Designing a nanobody against the phosphocarrier protein HPr

A tyrosine is the lone aromatic residue in a mostly helical site on HPr from Eubacteriales, where charged and greasy side chains lie close together. HPr relays phosphoryl groups in bacterial sugar uptake.

The target sequence: MTEREIQFSNMEEILQFCSICKKMDADIDVKNGKKWIDGKSLLGLMSLDMGDRLKLVVHGEDEESVDRYFGSFLRKNQS

The starting binder, a nanobody of 120 residues: EVQLVESGGGLVQAGGSLRLSCAASGFTISDSLLYWYRQAPGKEREWVAAINDDGETVYADSVKGRFTISRDNSKNTVYLQMNSLKPEDTAVYYCNVVDVSDPGNPKDYWGQGTQVTVSS

Modelled complex:
């Protein structure tokens, strides 16, 4: 299980994220507080508020692969 | 060479209809996210509609029930059917394609735009 902090700035990023998730065999969830959203569900992802701090949870992929696939969505101010 | 060419824009009276087309060449759209955006003079570009590679569609609230996005993978083309047009729909409409066939390396393409003008 790999966890990362992510953020969406606009609808285009949500659509790109969802399509990337659908092309992976891994189970992918997006956590917003107590709510768990299937990363492969476009309608679920569209329920998120822009600018929210979100947690990406990926099962069955290593950290390097997650960073490669989702790098543009990762929050960059967490050094 | 990758190209996106929008067509179908023009001048129409309020309440009228237009159908925009965006023909892609140099790549296939079958593994792509397809978007329509628009930009009115003096305003920021805004998202209008999207259709994903599975055919799921989503719309901005301002166009829901009036606009329909569709795709024809055999013609490598995305469409925007615009009905019940209003003067506030006046803008340059842009086709945007995001190729996600390689999810580690998505590729983003934009057309040149087509003008839509809706007179009252």
């Amino acid at each position: 299980m790999t966890e990362r902090e992510i953020q969406f700035s606009n609808m285009e990023e949500i659509l790109q994220f969802c399509s990337i998730c659908k092309k992976m065999d891994a189970d992918i969830d997006v956590k917003n507080g107590k709510k768990w959203i299937d990363g492969k569900s476009l309608l679920g992802l569209m329920s998120l508020d822009m600018g929210d701090r979100l947690k990406l949870v990926v099962h069955g992929e290593d950290e390097e692969s997650v960073d490669r696939y989702f790098g543009s969505f990762l929050r960059k101010n967490q050094s | 060479e990758v190209q996106l060419v929008e067509s179908g824009g023009g001048l129409v009276q309020a309440g009228g209809s237009l159908r925009l087309s965006c023909a892609a060449s140099g790549f296939t759209i079958s593994d792509s996210l397809l978007y329509w955006y628009r930009q009115a003079p003096g305003k920021e570009r805004e998202w209008v509609a999207a259709i994903n590679d599975d055919g799921e569609t989503v719309y901005a609230d301002s166009v829901k029930g009036r606009f329909t996005i569709s795709r024809d993978n055999s013609k490598n083309t995305v469409y925007l059917q615009m009905n019940s047009l209003k003067p506030e729909d006046t803008a340059v409409y842009y086709c945007n394609v995001v190729d996600v066939s390689d999810p580690g390396n998505p590729k983003d393409y934009w057309g040149q735009g087509t003008q839509v003008t809706v007179s009252s």

Every structure and binding verdict here is computed, not measured. Numbering runs sequentially along each chain, without any antibody scheme. All mutations are in the binder, whose three binding loops are CDR1, CDR2 and CDR3. Each variant is made from, and compared with, the best design so far, called the reference. We begin with a design that cannot be placed reliably on the target.

1. Tell me, what does P106Y in CDR3 do to affinity for the target? Prediction: it lowers it. A rigid proline gives way to a large aromatic side chain, but neither design has a dependable binding position, so contacts cannot explain the drop.

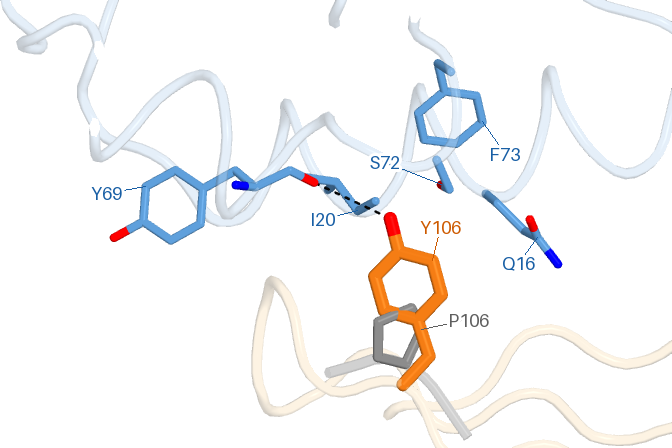
P106Y near target Q16, I20 and Y69, with the old side chain gray, the new one orange and target residues blue. These views use one predicted model apiece and draw its polar contacts as dashes; the description keeps to bonds found in a majority of the models.

2. Does Y35W/D108S make the binder stick better? Prediction: yes, it improves binding. A defined interface appears, with W35 in CDR1 resting against target E12 and L15, while S108 in CDR3 makes no lasting contact. The broader ring plausibly covers the leucine better, though removing the charge at 108 may also matter. This pair becomes the reference.

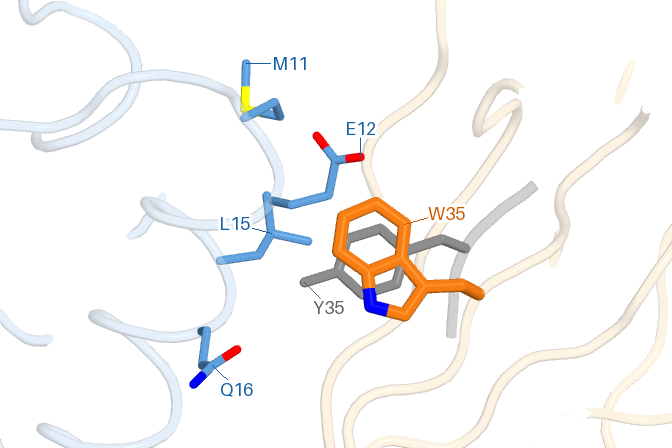
Y35W beside target M11, E12, L15 and Q16.

3. What is W35Y/N52D likely to do to binding? Prediction: diminish it greatly. In the reference, W35 lies against target E12 and L15, and N52 in CDR2 grazes target S19, K22 and L42. The variant has no reliable placement. The smaller ring, the added charge or both could be responsible.

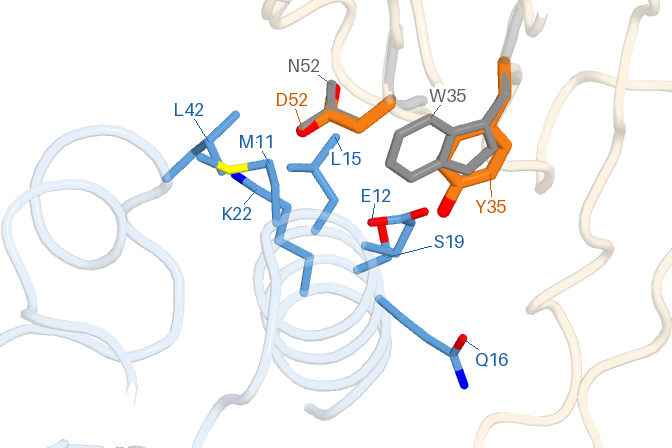
W35Y/N52D laid onto the earlier design's pose, near target E12, L15, S19, K22 and L42.

4. With P106N, would you call the result a stronger or weaker binder? Prediction: weaker. P106 only brushes target Q16, and asparagine brushes both Q16 and I20. Such light contacts explain little; perhaps proline helps by stiffening CDR3.

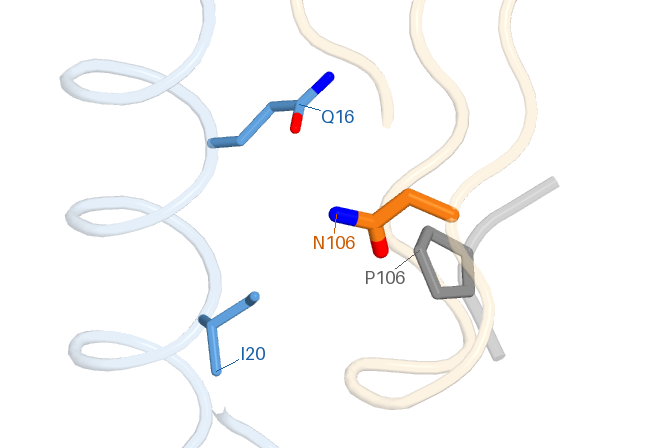
P106N beside target Q16 and I20.

5. What does W35R/N52D do to affinity? Prediction: it lowers it sharply. Arginine might seem a partner for target E12, but it replaces a ring that also covers the greasy L15, and no trustworthy complex emerges. Since N52D is present again, we cannot separate the two effects.

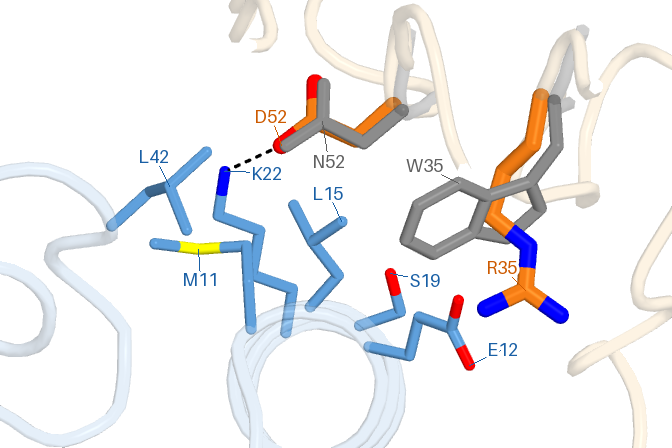
W35R/N52D near target E12, L15, S19, K22 and L42.

6. I would appreciate your view on V58M in CDR2: does it help the binder stick? Prediction: no, it makes binding much worse. V58 nestles against target L15 and M46, and with methionine the binder's position becomes uncertain. Both side chains are hydrophobic, so the longer, more flexible shape is the likely trouble.

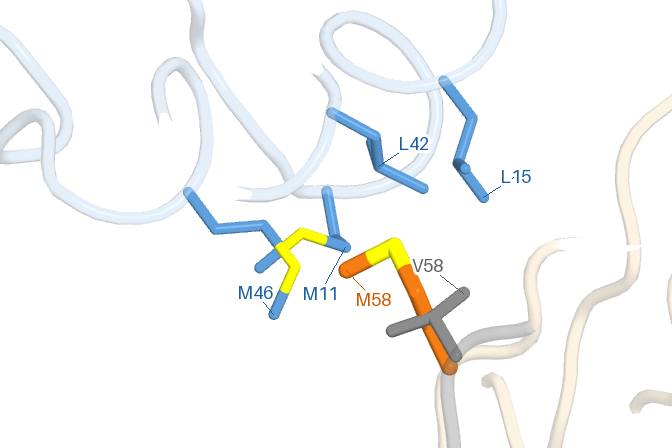
V58M among target M11, L15, L42 and M46.

7. What is V58G likely to do? Prediction: diminish binding greatly. Glycine removes the side chain that meets target L15 and M46, and the model again fails to settle. With both a longer and a smaller residue faring badly, this patch seems to need something compact and branched.

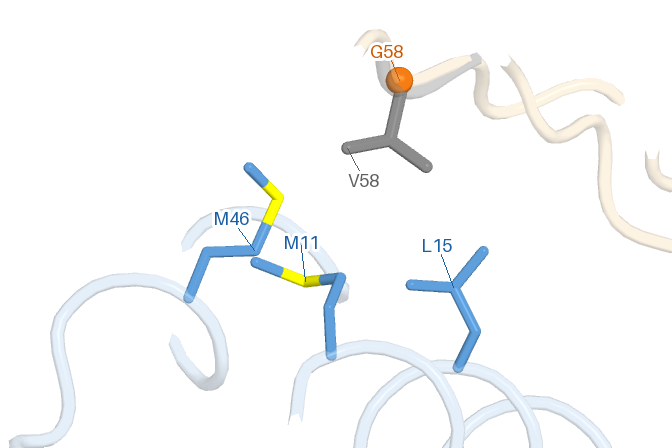
V58G laid onto the earlier design's pose, near target M11, L15 and M46.

8. Would D53W/S101F give a stronger or weaker binder? Prediction: far weaker. D53 in CDR2 forms a salt bridge, a pairing of opposite charges, with target K23, which S101 in CDR3 just reaches. The variant has no credible docking. Lost charge and added bulk around that lysine are both plausible causes.

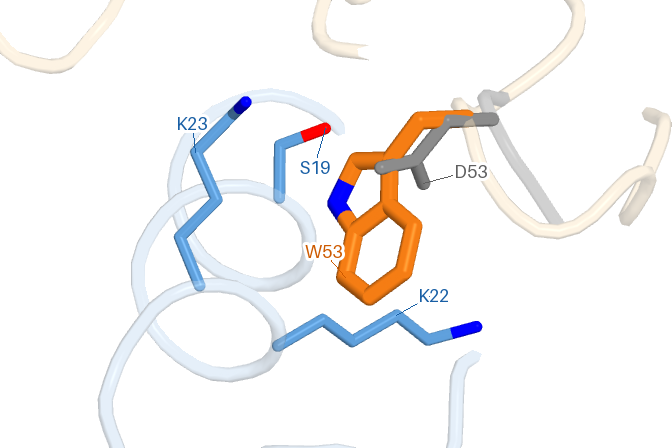
D53W beside target S19, K22 and K23.

9. Tell me what A50I in CDR2 does to affinity. Prediction: it lowers it. A50 skims target L15, so a larger greasy residue might be expected to fill a gap. Yet the binder loses its defined position, suggesting little spare room where W35 and V58 already meet that leucine.

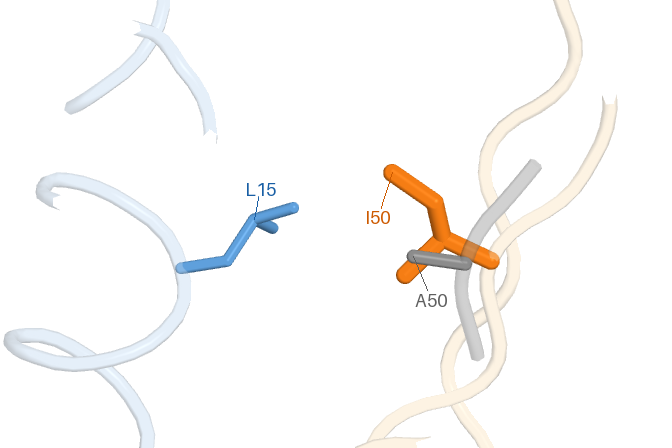
A50I beside target L15.

10. Does E56Q in CDR2 make the binder hold on better? Prediction: no, it makes binding much worse. E56 pairs with the charge of target K22 and leans on L42. Glutamine has nearly the same shape but is neutral, and the complex is no longer modelled reliably. This points to the negative charge itself as important.

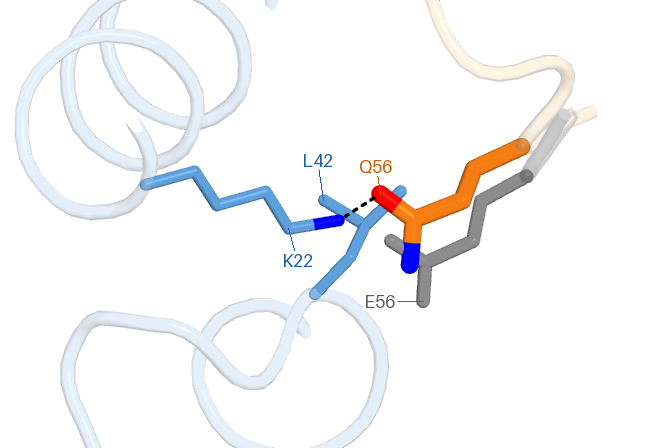
E56Q beside target K22 and L42.

11. What is N52D/P103V likely to do to binding? Prediction: diminish it greatly. P103 in CDR3 sits against target I20 and Y69, N52 lies at the edge of K22, and the variant cannot be placed with confidence. N52D keeps appearing in poor variants, perhaps because it crowds the acids of CDR2, but valine's effect on CDR3 could also contribute.

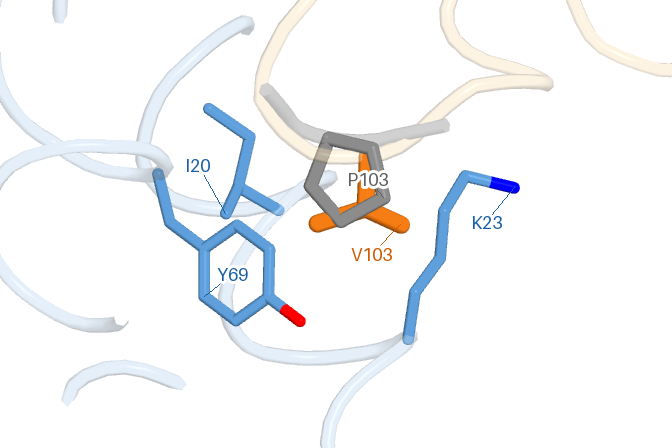
P103V near target I20, K23 and Y69.

12. If V100I/G104D were made in CDR3, would the binder be stronger or weaker? Prediction: far weaker. V100 rests on target K23, and G104 passes lightly over R68 and Y69. Although aspartate could in principle pair with that arginine, the variant has no settled interface. This result alone cannot tell us which mutation is responsible.

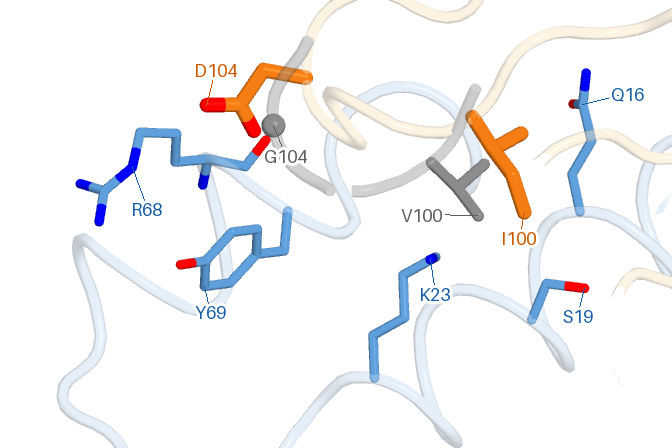
V100I/G104D near target S19, K23, R68 and Y69.

13. What does V100I alone do to affinity? Prediction: it raises it. The contact shifts from target K23 to S19 and I20, and binder D102 gains a salt bridge to target R68. The extra carbon probably improves the fit along the helix. This implicates G104D in the previous variant, where the loop may need glycine's smallness or flexibility. V100I joins the reference.

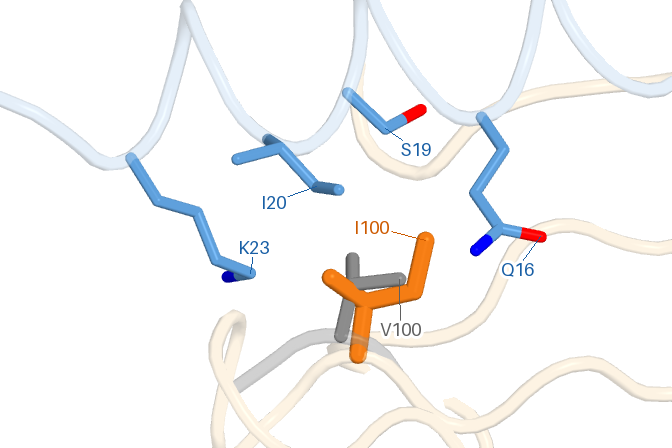
V100I beside target Q16, S19, I20 and K23.

14. Does I100F/P103L make the binder stick better? Prediction: yes, it improves binding. F100 keeps target S19 and I20 and extends to Q16 and K23, while L103 retains proline's contacts with K23 and Y69 but releases I20. In CDR1, D31 exchanges its salt bridge and close contact with K23 for a backbone hydrogen bond, and L33 leaves target Q16. The ring's wider coverage is a plausible cause, though neither mutation is tested alone. Both enter the reference.

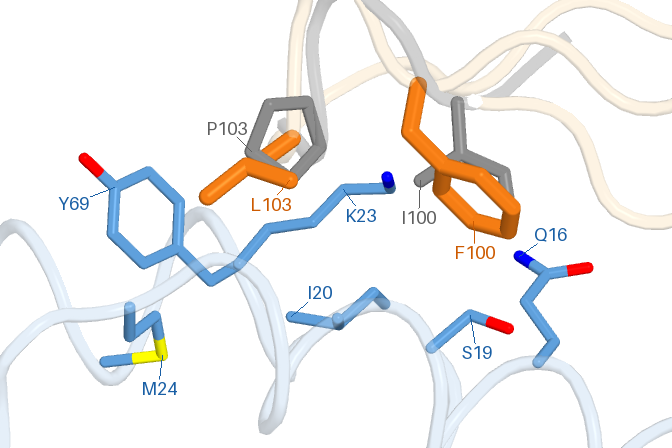
I100F/P103L near target Q16, S19, I20, K23 and Y69.

15. What is D54T/F100Y likely to do? Prediction: diminish binding. D54 in CDR2 lies along target K22 and forms a salt bridge with it, whereas threonine hardly reaches it. Y100 keeps target Q16, S19 and I20 but loses K23. Binder D31 loses its hydrogen bond and D102 its salt bridge, although L33 and L103 regain contacts. The missing charge or the added hydroxyl could account for the drop.

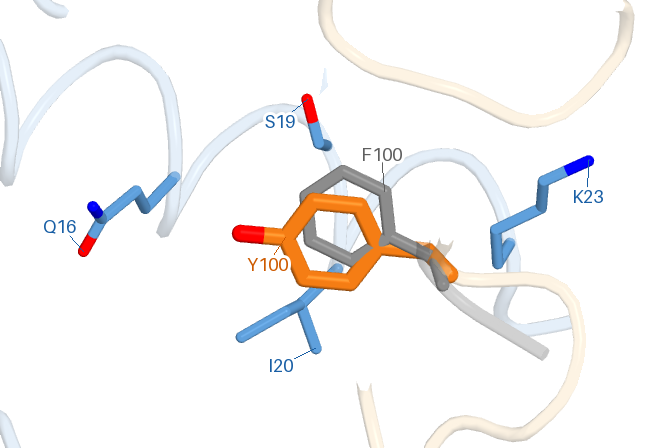
F100Y beside target Q16, S19, I20 and K23.

16. Would you call S30I/P106Y a stronger or weaker binder? Prediction: neither; it is comparable to the reference. Position 30 in CDR1 has no persistent target contact either way. Y106 goes beyond proline's light touch on target Q16, lying against I20 and Y69 and hydrogen bonding to the Y69 backbone. However, binder D102 loses target R68, and D31 trades its hydrogen bond to K23 for a salt bridge. Gains and losses appear to cancel, so the reference stays.

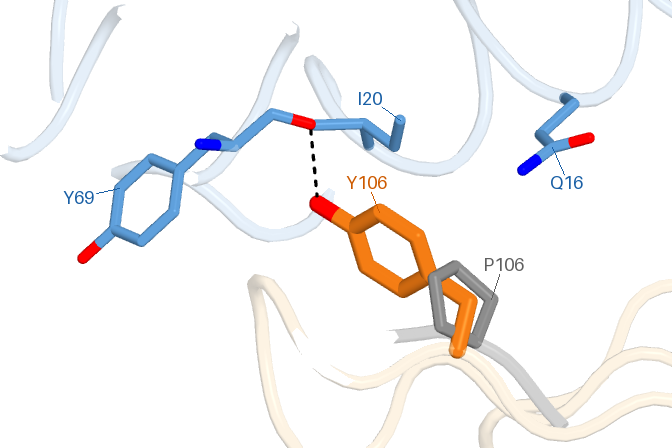
P106Y beside target Q16, I20 and Y69.

17. Tell me what P106Y/K107P does to affinity. Prediction: it leaves it about unchanged. Y106 again meets target I20 and the Y69 backbone, while neither residue at 107 in CDR3 engages the target steadily. D31 switches as before, and the bridge from D102 to target R68 is again lost. New contacts need not help when they cost existing ones, and the reference stands.

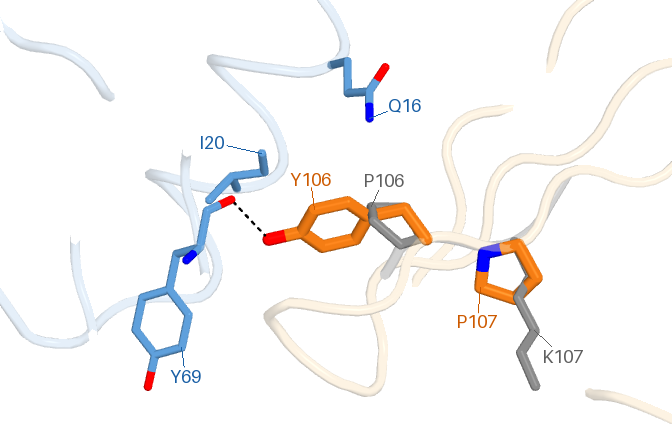
P106Y/K107P near target Q16, I20 and Y69.

18. Does L33F/F100D help the binder stick? Prediction: no, it makes binding much worse. F33 in CDR1 leaves target L15 for C18, S19 and K22. D100 gains a hydrogen bond to target S19 and a salt bridge to K23, but abandons Q16 and I20, and binder D53 loses its own bridge to K23. Around target E12, binder W35 and W47 lose contact while Y37 and R45 gain some. The interface seems to shift, with polar bonds failing to repay the lost hydrophobic cover.

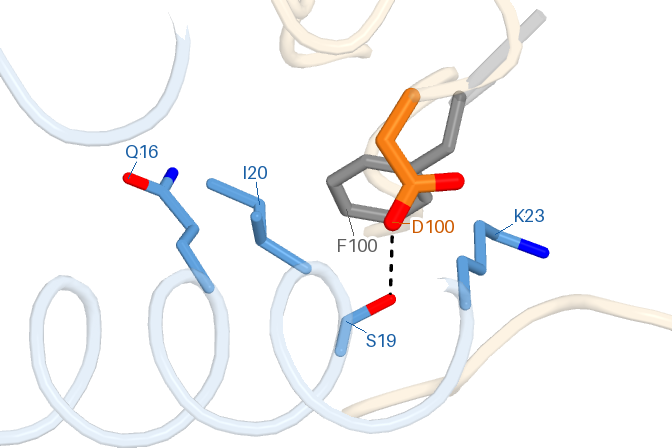
F100D beside target Q16, S19, I20 and K23.

19. What is W35Y/L103P likely to do to binding? Prediction: diminish it greatly. Y35 keeps target L15 but loses E12, as does the binder's framework residue W47, and D54 sits less closely against target K22. P103 touches target K23 and Y69 just as leucine does. The contacts point toward the smaller ring at 35, though proline could also alter CDR3.

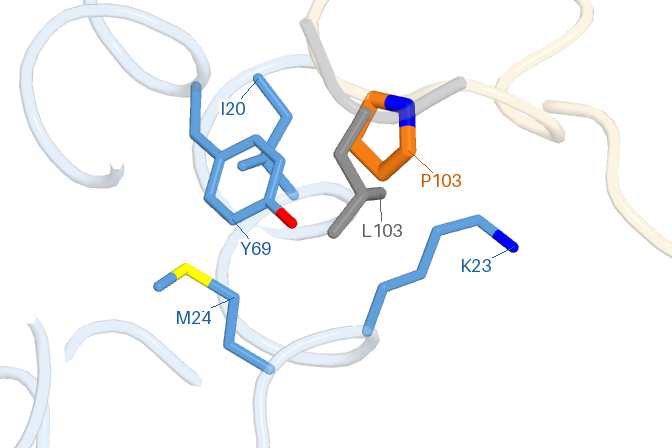
L103P near target I20, K23, M24 and Y69.

The best design is variant 14, which carries Y35W/V100F/P103L/D108S relative to the start. It is predicted to bind far better, with a confidently modelled interface.

Its sequence: EVQLVESGGGLVQAGGSLRLSCAASGFTISDSLLWWYRQAPGKEREWVAAINDDGETVYADSVKGRFTISRDNSKNTVYLQMNSLKPEDTAVYYCNVVDFSDLGNPKSYWGQGTQVTVSS

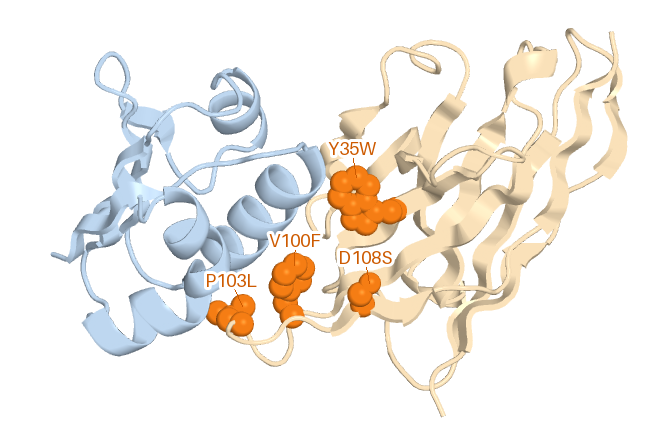
The final complex, with the target pale blue, the binder pale orange and the side chains that differ from the start as orange spheres.

So what does this target want? The predictions favor a fitted hydrophobic cover over target L15: a broad ring at binder position 35, leucine at 33, a small alanine at 50 and a compact valine at 58, which also meets target M46. Beside these, framework W47 rests on target M11 and E12, and Y37 hydrogen bonds to E12.

They also favor acids facing the target's positive charges, with binder D54 and E56 at K22, D53 at K23 and D102 at R68, while D31 adds a backbone hydrogen bond to K23. In CDR3 they favor a large nonpolar residue at 100, spanning target Q16, S19, I20 and K23, together with leucine at 103 against K23 and Y69.

The clearest things to avoid, by these predictions, are resizing V58, enlarging A50, neutralizing E56 and putting aspartate at 104. Replacing P106 brings no predicted gain. Replacing W35, D53 or D54, or putting aspartate at 52 or 100, also looks unfavorable, though those mutations are seen only in pairs.